# Side-chain requirements of a minibinder for ribosomal protein uL5

A surface built largely from β-strands poses a double chemical problem. Its exposed backbone groups need hydrogen-bond partners at the correct distance and angle, while its mixture of nonpolar, polar and charged side chains must be accommodated in that same geometry. The site examined here, on large ribosomal subunit protein uL5, was of this kind.

Target sequence: MAKNLRKEFKTKIAKDLMSTLGYKNQLEVPMLKKIVVNMGMGEAMSDSKYLDSGLNDMKTITGQKPLITRAKKSIATYKIREGGPVGCIVTLRGQRMYDFFSKLVNLVLPRLRDFKGVSPKSFDGRGSYNLGLKEQIVFPEIKYDKVDNVRGMDIAIVTTARTNKEGLELLKALGMPFRK

Starting minibinder, 71 residues: DDIEEFDAEGVLEAETEEGEKFYVLLFKNKKGKKLRRKIFENQAKKIAKEGAENYKVLFSKKKASFEIEKK

Computed backbone of the complex, before any changes:
């Protein structure tokens, strides 16, 4: 069976993190809240076949049915058709969140060409972290020879950390390979 | 280094089927392929106030990073 990061966090990592951050109450220890996975699909407006393909890619990668995201209004210098699809999104919580995180750090990130660690600067100022992948094909579930379009992905790791320092220590403890 | 730069083209408000609101940055790669990335509300409002033409998108494949900077 695959390693269970959720169980490991509860039984070991949270305690290690409490010591590292100097907390005396384990309720003070930051934890993962949710992972939001977004796939932007500019091509979806021109051909609905690409929308369906992107939805399938997202479901394959995350194991959860994505929600279609649709334009409401332009708020800066771009004319857009209201209701047109712009991509899809999945919000992962609980066990699926931990499974995805484990896959990301153990299988996906090491496959990046010339990978030497993710940027420690990509925090939002409130302890949540963003990363971007240029190609969905880095996910092992995606079969390269069956890809119709290369699609980028945004992965927001939302935490209960209160500061970027806490967020950094949390993600390090969970196995995120930060660049030194 | 291996940082790719793109000009931001615009920001739109989008929503899910369930009515959850979020913001999307629009830009293009060198081949003219339209790219869309989710951004935070505060970023979207700042870009909307100042104009998308004043912002660039930085992407590093090596770091898996996506950043938005004022020109």
């Amino acid at each position: 069976m695959a390693k269970n990061l959720r169980k490991e966090f509860k039984t070991k990592i949270a305690k290690d993190l409490m010591s590292t951050l100097g907390y005396k109450n384990q309720l003070e220890v930051p934890m993962l809240k949710k992972i939001v996975v977004n796939m932007g699909m500019g091509e979806a407006m021109s051909d609905s076949k690409y929308l369906d393909s992107g939805l399938n890619d997202m479901k394959t990668i995350t194991g959860q049915k994505p929600l279609i995201t649709r334009a409401k209004k332009s708020i800066a210098t771009y004319k857009i058709r209201e209701g047109g699809p712009v991509g899809c999104i999945v919000t992962l919580r609980g066990q699926r969140m931990y499974d995805f995180f484990s896959k990301l750090v153990n299988l996906v990130l090491p496959r990046l060409r010339d990978f030497k660690g993710v940027s420690p600067k990509s925090f939002d100022g409130r302890g949540s972290y963003n990363l971007g992948l240029k190609e969905q094909i880095v996910f092992p579930e995606i079969k390269y020879d069956k890809v119709d379009n290369v699609r980028g992905m945004d992965i927001a790791i939302v935490t209960t950390a209160r500061t970027n320092k806490e967020g950094l220590e949390l993600l390090k403890a969970l196995g995120m390979p930060f660049r030194k | 280094d291996d940082i790719e730069e793109f000009d931001a083209e615009g920001v739109l408000e989008a929503e899910t089927e369930e009515g959850e609101k979020f913001y999307v940055l629009l830009f293009k790669n060198k081949k003219g392929k339209k790219l869309r990335r989710k951004i935070f509300e505060n970023q979207a409002k700042k870009i909307a106030k100042e104009g998308a033409e004043n912002y660039k998108v930085l992407f590093s494949k090596k770091k898996a990073s996506f950043e938005i900077e004022k020109k």

Each trial introduced one mutation into the parent sequence, meaning the best design up to that point, and only improvements were carried forward. All structures and binding effects were computed estimates that would require confirmation by experiment.

## 1. L12Y

Introducing L12Y gave looser predicted binding. Binder L12, in the first strand, had rested against target A71 and I80, whereas the tyrosine variant could not be placed reliably. The larger ring may have crowded a position whose neighbours, binder V11 and E13, paired with the target backbone.

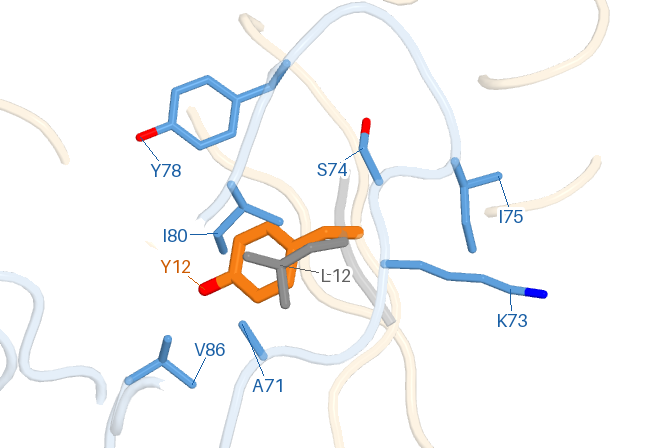
L12Y beside target A71, I75 and I80, with the old side chain in gray, the new one in orange and target residues in blue. Each close-up shows one of several predicted models, with close polar atoms joined by dashes; some don't hold up in repeat predictions, and the text doesn't count them.

## 2. A14W

With A14W applied, binding was predicted to be reduced. Binder A14 had only grazed target R70, A71, K72 and V86, and no dependable complex emerged with tryptophan. Light contact around a methyl group apparently did not imply room for an indole ring.

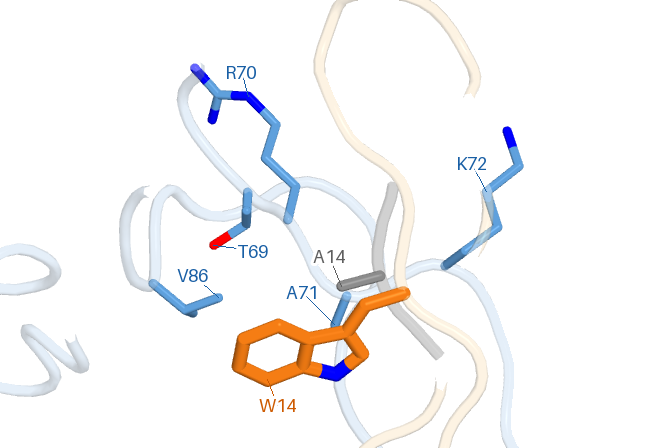
A14W with target T69, R70, A71, K72 and V86.

## 3. S65Y

S65Y, when placed in the parent sequence, shifted modelled binding unfavorably. Binder S65, in the fifth strand, had been in marginal contact with target S119, S122 and G132. The variant's placement was uncertain, but the added bulk may have disturbed the adjacent backbone pairing of binder A64 with target G132.

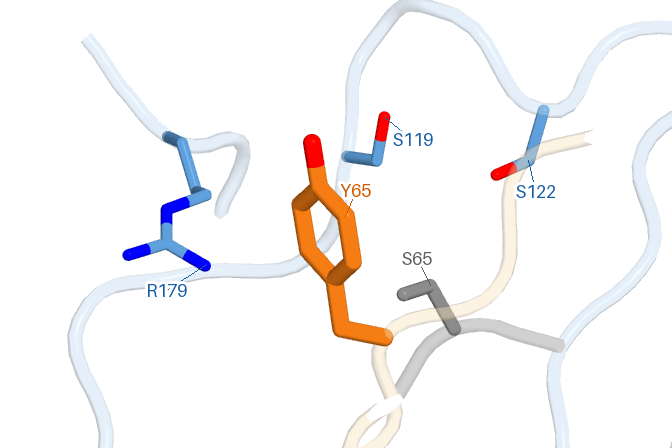
S65Y near target S119, S122 and R179.

## 4. L12I

The binder with L12I was predicted to outbind the parent sequence. Isoleucine kept the contacts with target A71 and I80 and also reached S74. Along the same strand, binder E13 gained contact with target I75, and binder E17 formed a backbone hydrogen bond with target I68. Isoleucine is β-branched and favors extended backbones, so it plausibly improved strand pairing without adding volume. L12I was carried forward.

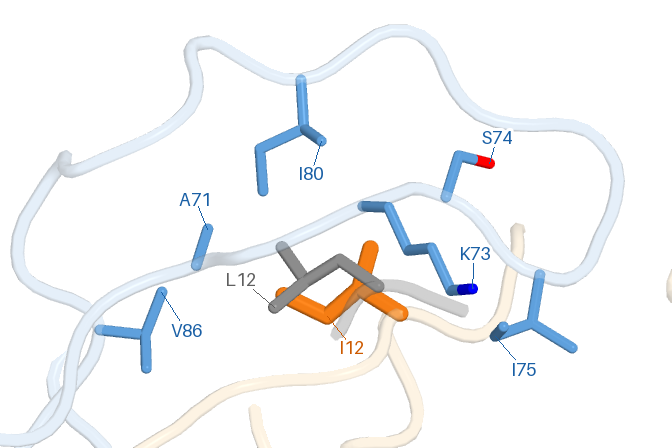
L12I among target A71, S74, I75 and I80.

## 5. T16L

The T16L variant underperformed the parent sequence in computed binding. Binder T16 had lain against target L67, but leucine yielded no trustworthy arrangement of the complex. Although a nonpolar neighbour might seem to suit leucine, the small size, branching or hydroxyl group of threonine probably mattered more.

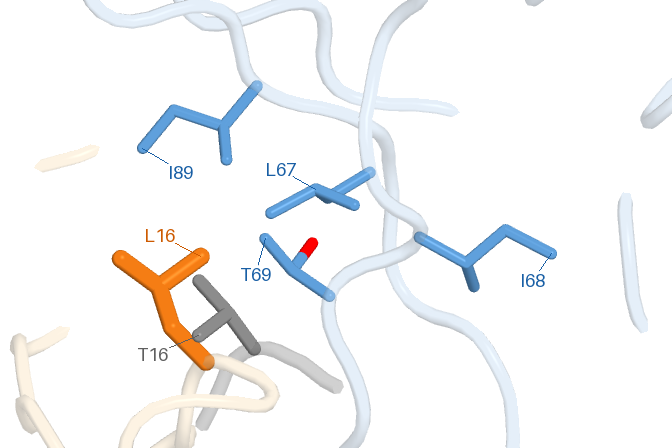
T16L beside target L67, I68, T69 and I89.

## 6. G10Q

The prediction for G10Q was a probable loss in affinity. Binder G10 had scarcely met target A76, T77 and Y78. Glutamine made fuller contact with Y78, but binder I12 lost target A71, and binder E13 lost its packing against target K72 and I75. The local gain seemed to come at the expense of the fit further along the strand.

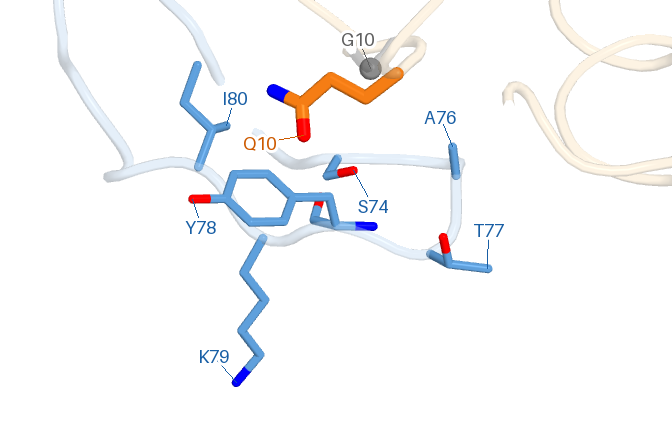
G10Q with target A76, T77 and Y78.

## 7. I12D

Introducing I12D led to far looser predicted binding. Binder I12 had fitted against target A71, S74 and I80, and the aspartate variant had no reliable bound orientation. Stripping water from a carboxylate in largely nonpolar surroundings was a likely cost. Together with the earlier tyrosine result, this suggested a preference for a medium-sized aliphatic side chain.

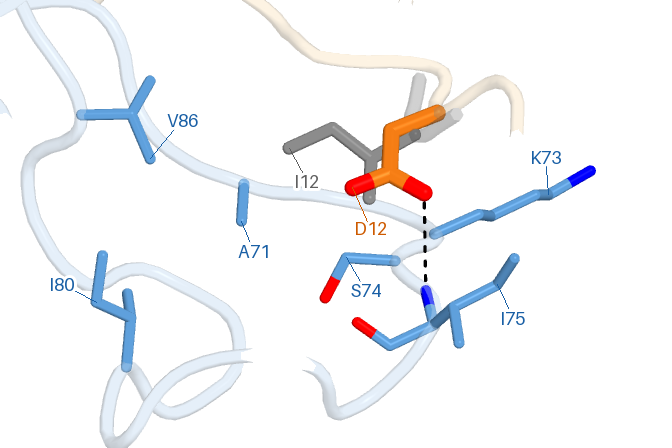
I12D among target A71, S74, I75 and I80.

## 8. E4R

With E4R applied, predicted binding was roughly maintained, and the mutation was not kept. The salt bridge from binder E4 to target K134 gave way to a close approach of like charges. Elsewhere, binder E67 gained a hydrogen bond to target S122, while binder E13 lost some packing. Tolerance of charge reversal suggested that the salt bridge contributed little overall, as is common for ion pairs exposed to water.

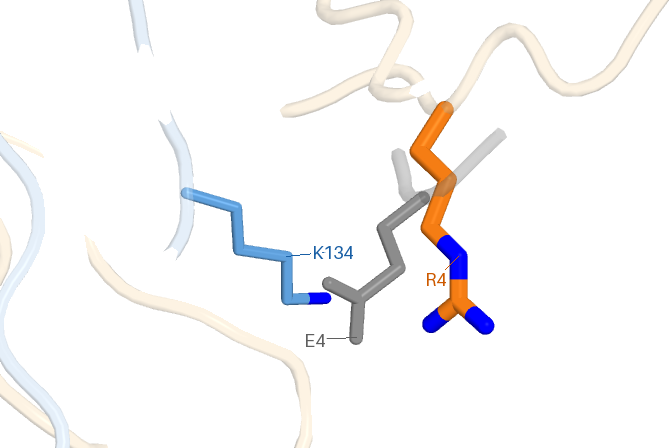
E4R next to target K134.

## 9. A64D

Placed in the parent sequence, A64D shifted computed binding sharply for the worse. Binder A64 had shared a backbone hydrogen bond with target G132, and the variant could not be positioned with confidence. Target L109, L112, V118 and L131 lay nearby, so aspartate probably brought charge and extra bulk into a hydrophobic region where the backbones needed to meet.

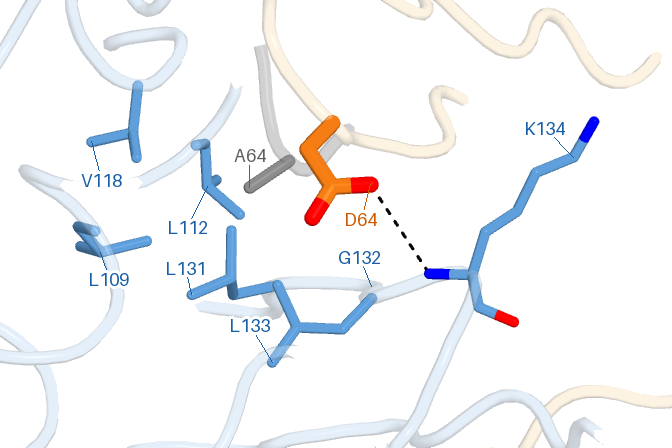
A64D with target L109, L112, V118, L131 and G132.

## 10. N42S

The binder with N42S approximately matched the parent sequence in predicted affinity. At this helical position, both asparagine and serine only brushed target D124, which was consistent with the indifference to side-chain length. Some contacts elsewhere disappeared, including that of binder R37 with target G152, without evident cost. Asparagine was retained.

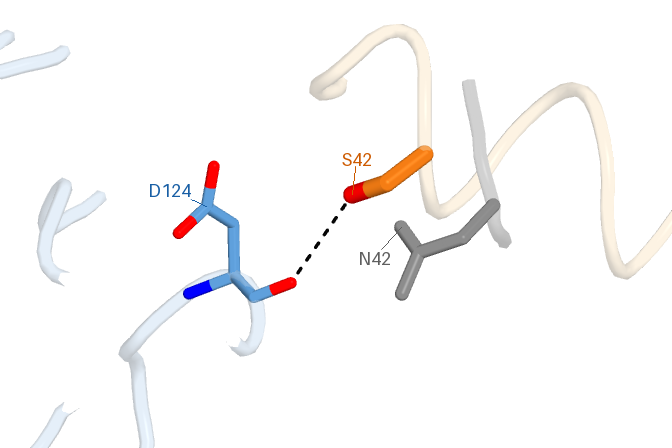
N42S near target D124.

## 11. K38I

In modelled binding, the K38I variant far outperformed the parent sequence. Binder K38, in the third strand, had contacted target V36, N38, I89 and D154. Isoleucine lay against target V36, N38 and A156, preserved the backbone hydrogen bond to D154 and added one to N130. Binder E20 and F22 also gained contacts with target T91 and V36, respectively, although binder E17 lost its backbone bond to target I68.

Despite the nearby aspartate, this part of the target sheet appeared to suit a branched hydrocarbon better than a flexible, charged chain that is costly to bury. K38I joined L12I in the parent sequence.

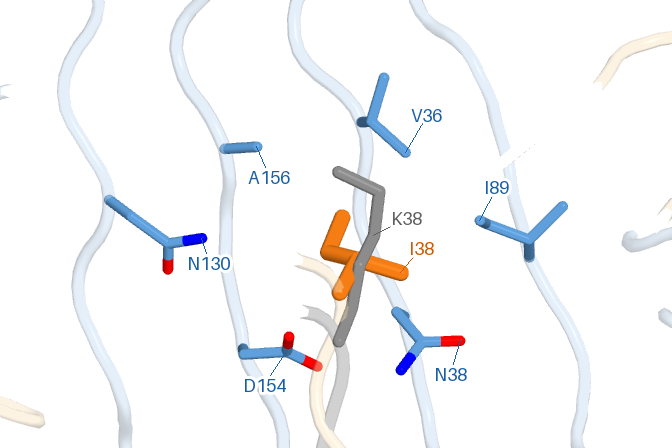
K38I with target V36, N38, I89, N130, D154 and A156.

## 12. L26V

For L26V, the prediction indicated no real difference in affinity. Leucine and valine both reached target Y78 from the second strand, so the shorter side chain seemed sufficient. Binder K34 gained a hydrogen bond to that tyrosine, while binder I38 lost contact with target V36 and A156, changes that may have offset each other. The mutation was not adopted.

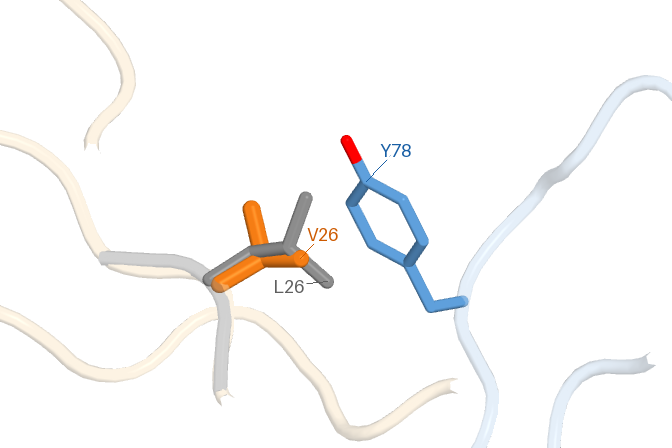
L26V beside target Y78.

## 13. R37N

Introducing R37N produced tighter predicted binding. Binder R37 had hydrogen-bonded to target N130 and touched D154, and asparagine kept only the latter contact. However, binder R36 gained a backbone hydrogen bond to target N38 and contact with G40, and binder F66 met target L131. The smaller, neutral residue may have let the third strand settle differently, outweighing the loss of binder I38's interactions with target V36 and N130. R37N was carried forward.

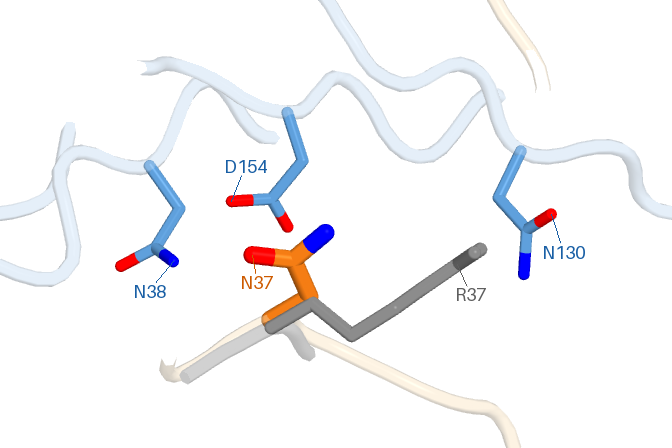
R37N with target N38, N130 and D154.

## 14. T16F

With T16F applied, binding was expected to be greatly reduced. Binder T16 had contacted target L67, whereas phenylalanine lay against target T69 and I89. Binder I12, E13 and E18 lost contact with target Y78, I75 and L67, respectively, despite some gains elsewhere. The ring may have displaced the first strand, and, as with leucine, a larger hydrophobic residue was a poor substitute for threonine.

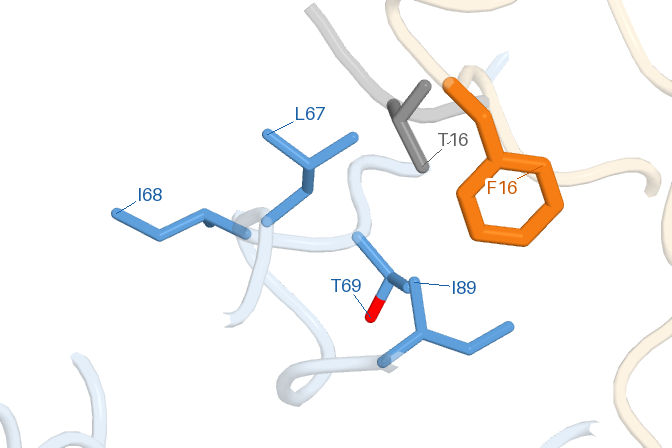
T16F beside target L67, I68, T69 and I89.

## 15. F59I

F59I, when placed in the parent sequence, moved predicted binding in an unfavorable direction. Binder F59, in the fourth strand, had covered target G132, L133 and K134, while isoleucine hardly reached K134. Binder F66 also lost contact with target L131 and G132, and binder E67 lost its hydrogen bond to target S122. The broad ring probably supplied reach, and support for the fifth strand, that isoleucine lacked.

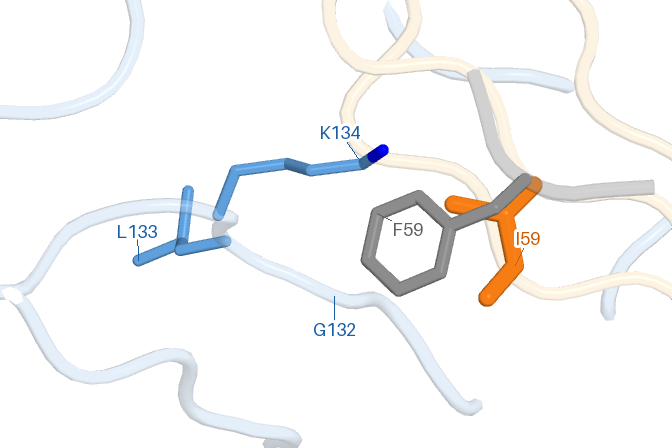
F59I with target G132, L133 and K134.

## The resulting design and the target's preferences

The best design combined L12I, R37N and K38I. It was predicted to bind far better than the starting minibinder, and its interface was modelled with confidence.

Final sequence: DDIEEFDAEGVIEAETEEGEKFYVLLFKNKKGKKLRNIIFENQAKKIAKEGAENYKVLFSKKKASFEIEKK

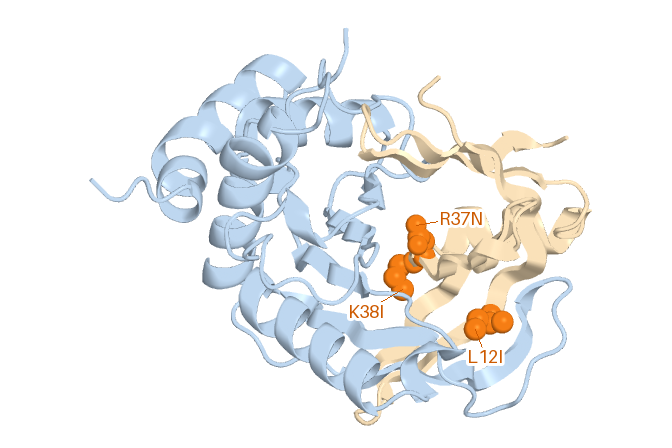
The final complex, with the target in pale blue, the binder in pale orange and the side chains introduced by L12I, R37N and K38I as orange spheres.

The predictions favored a binder that paired with the target backbone, through binder V11, E13 and E15 along target R70 to A76, and through binder A64 at target G132. Isoleucine was preferred at binder position 12, against target A71 and I80, and especially at position 38, against target N38 and I89 in the final model. Binder position 37 fared better with asparagine than arginine, and position 59 with an aromatic ring than with isoleucine. Positions 4, 26 and 42 tolerated the substitutions tried.

The predictions disfavored larger side chains at binder positions 10, 12, 14, 16 and 65, and strongly disfavored aspartate at 12 and 64. Overall, they favored small residues where the backbones approached closely and well-fitted nonpolar side chains over the target's hydrophobic patches, with charge kept away from those patches.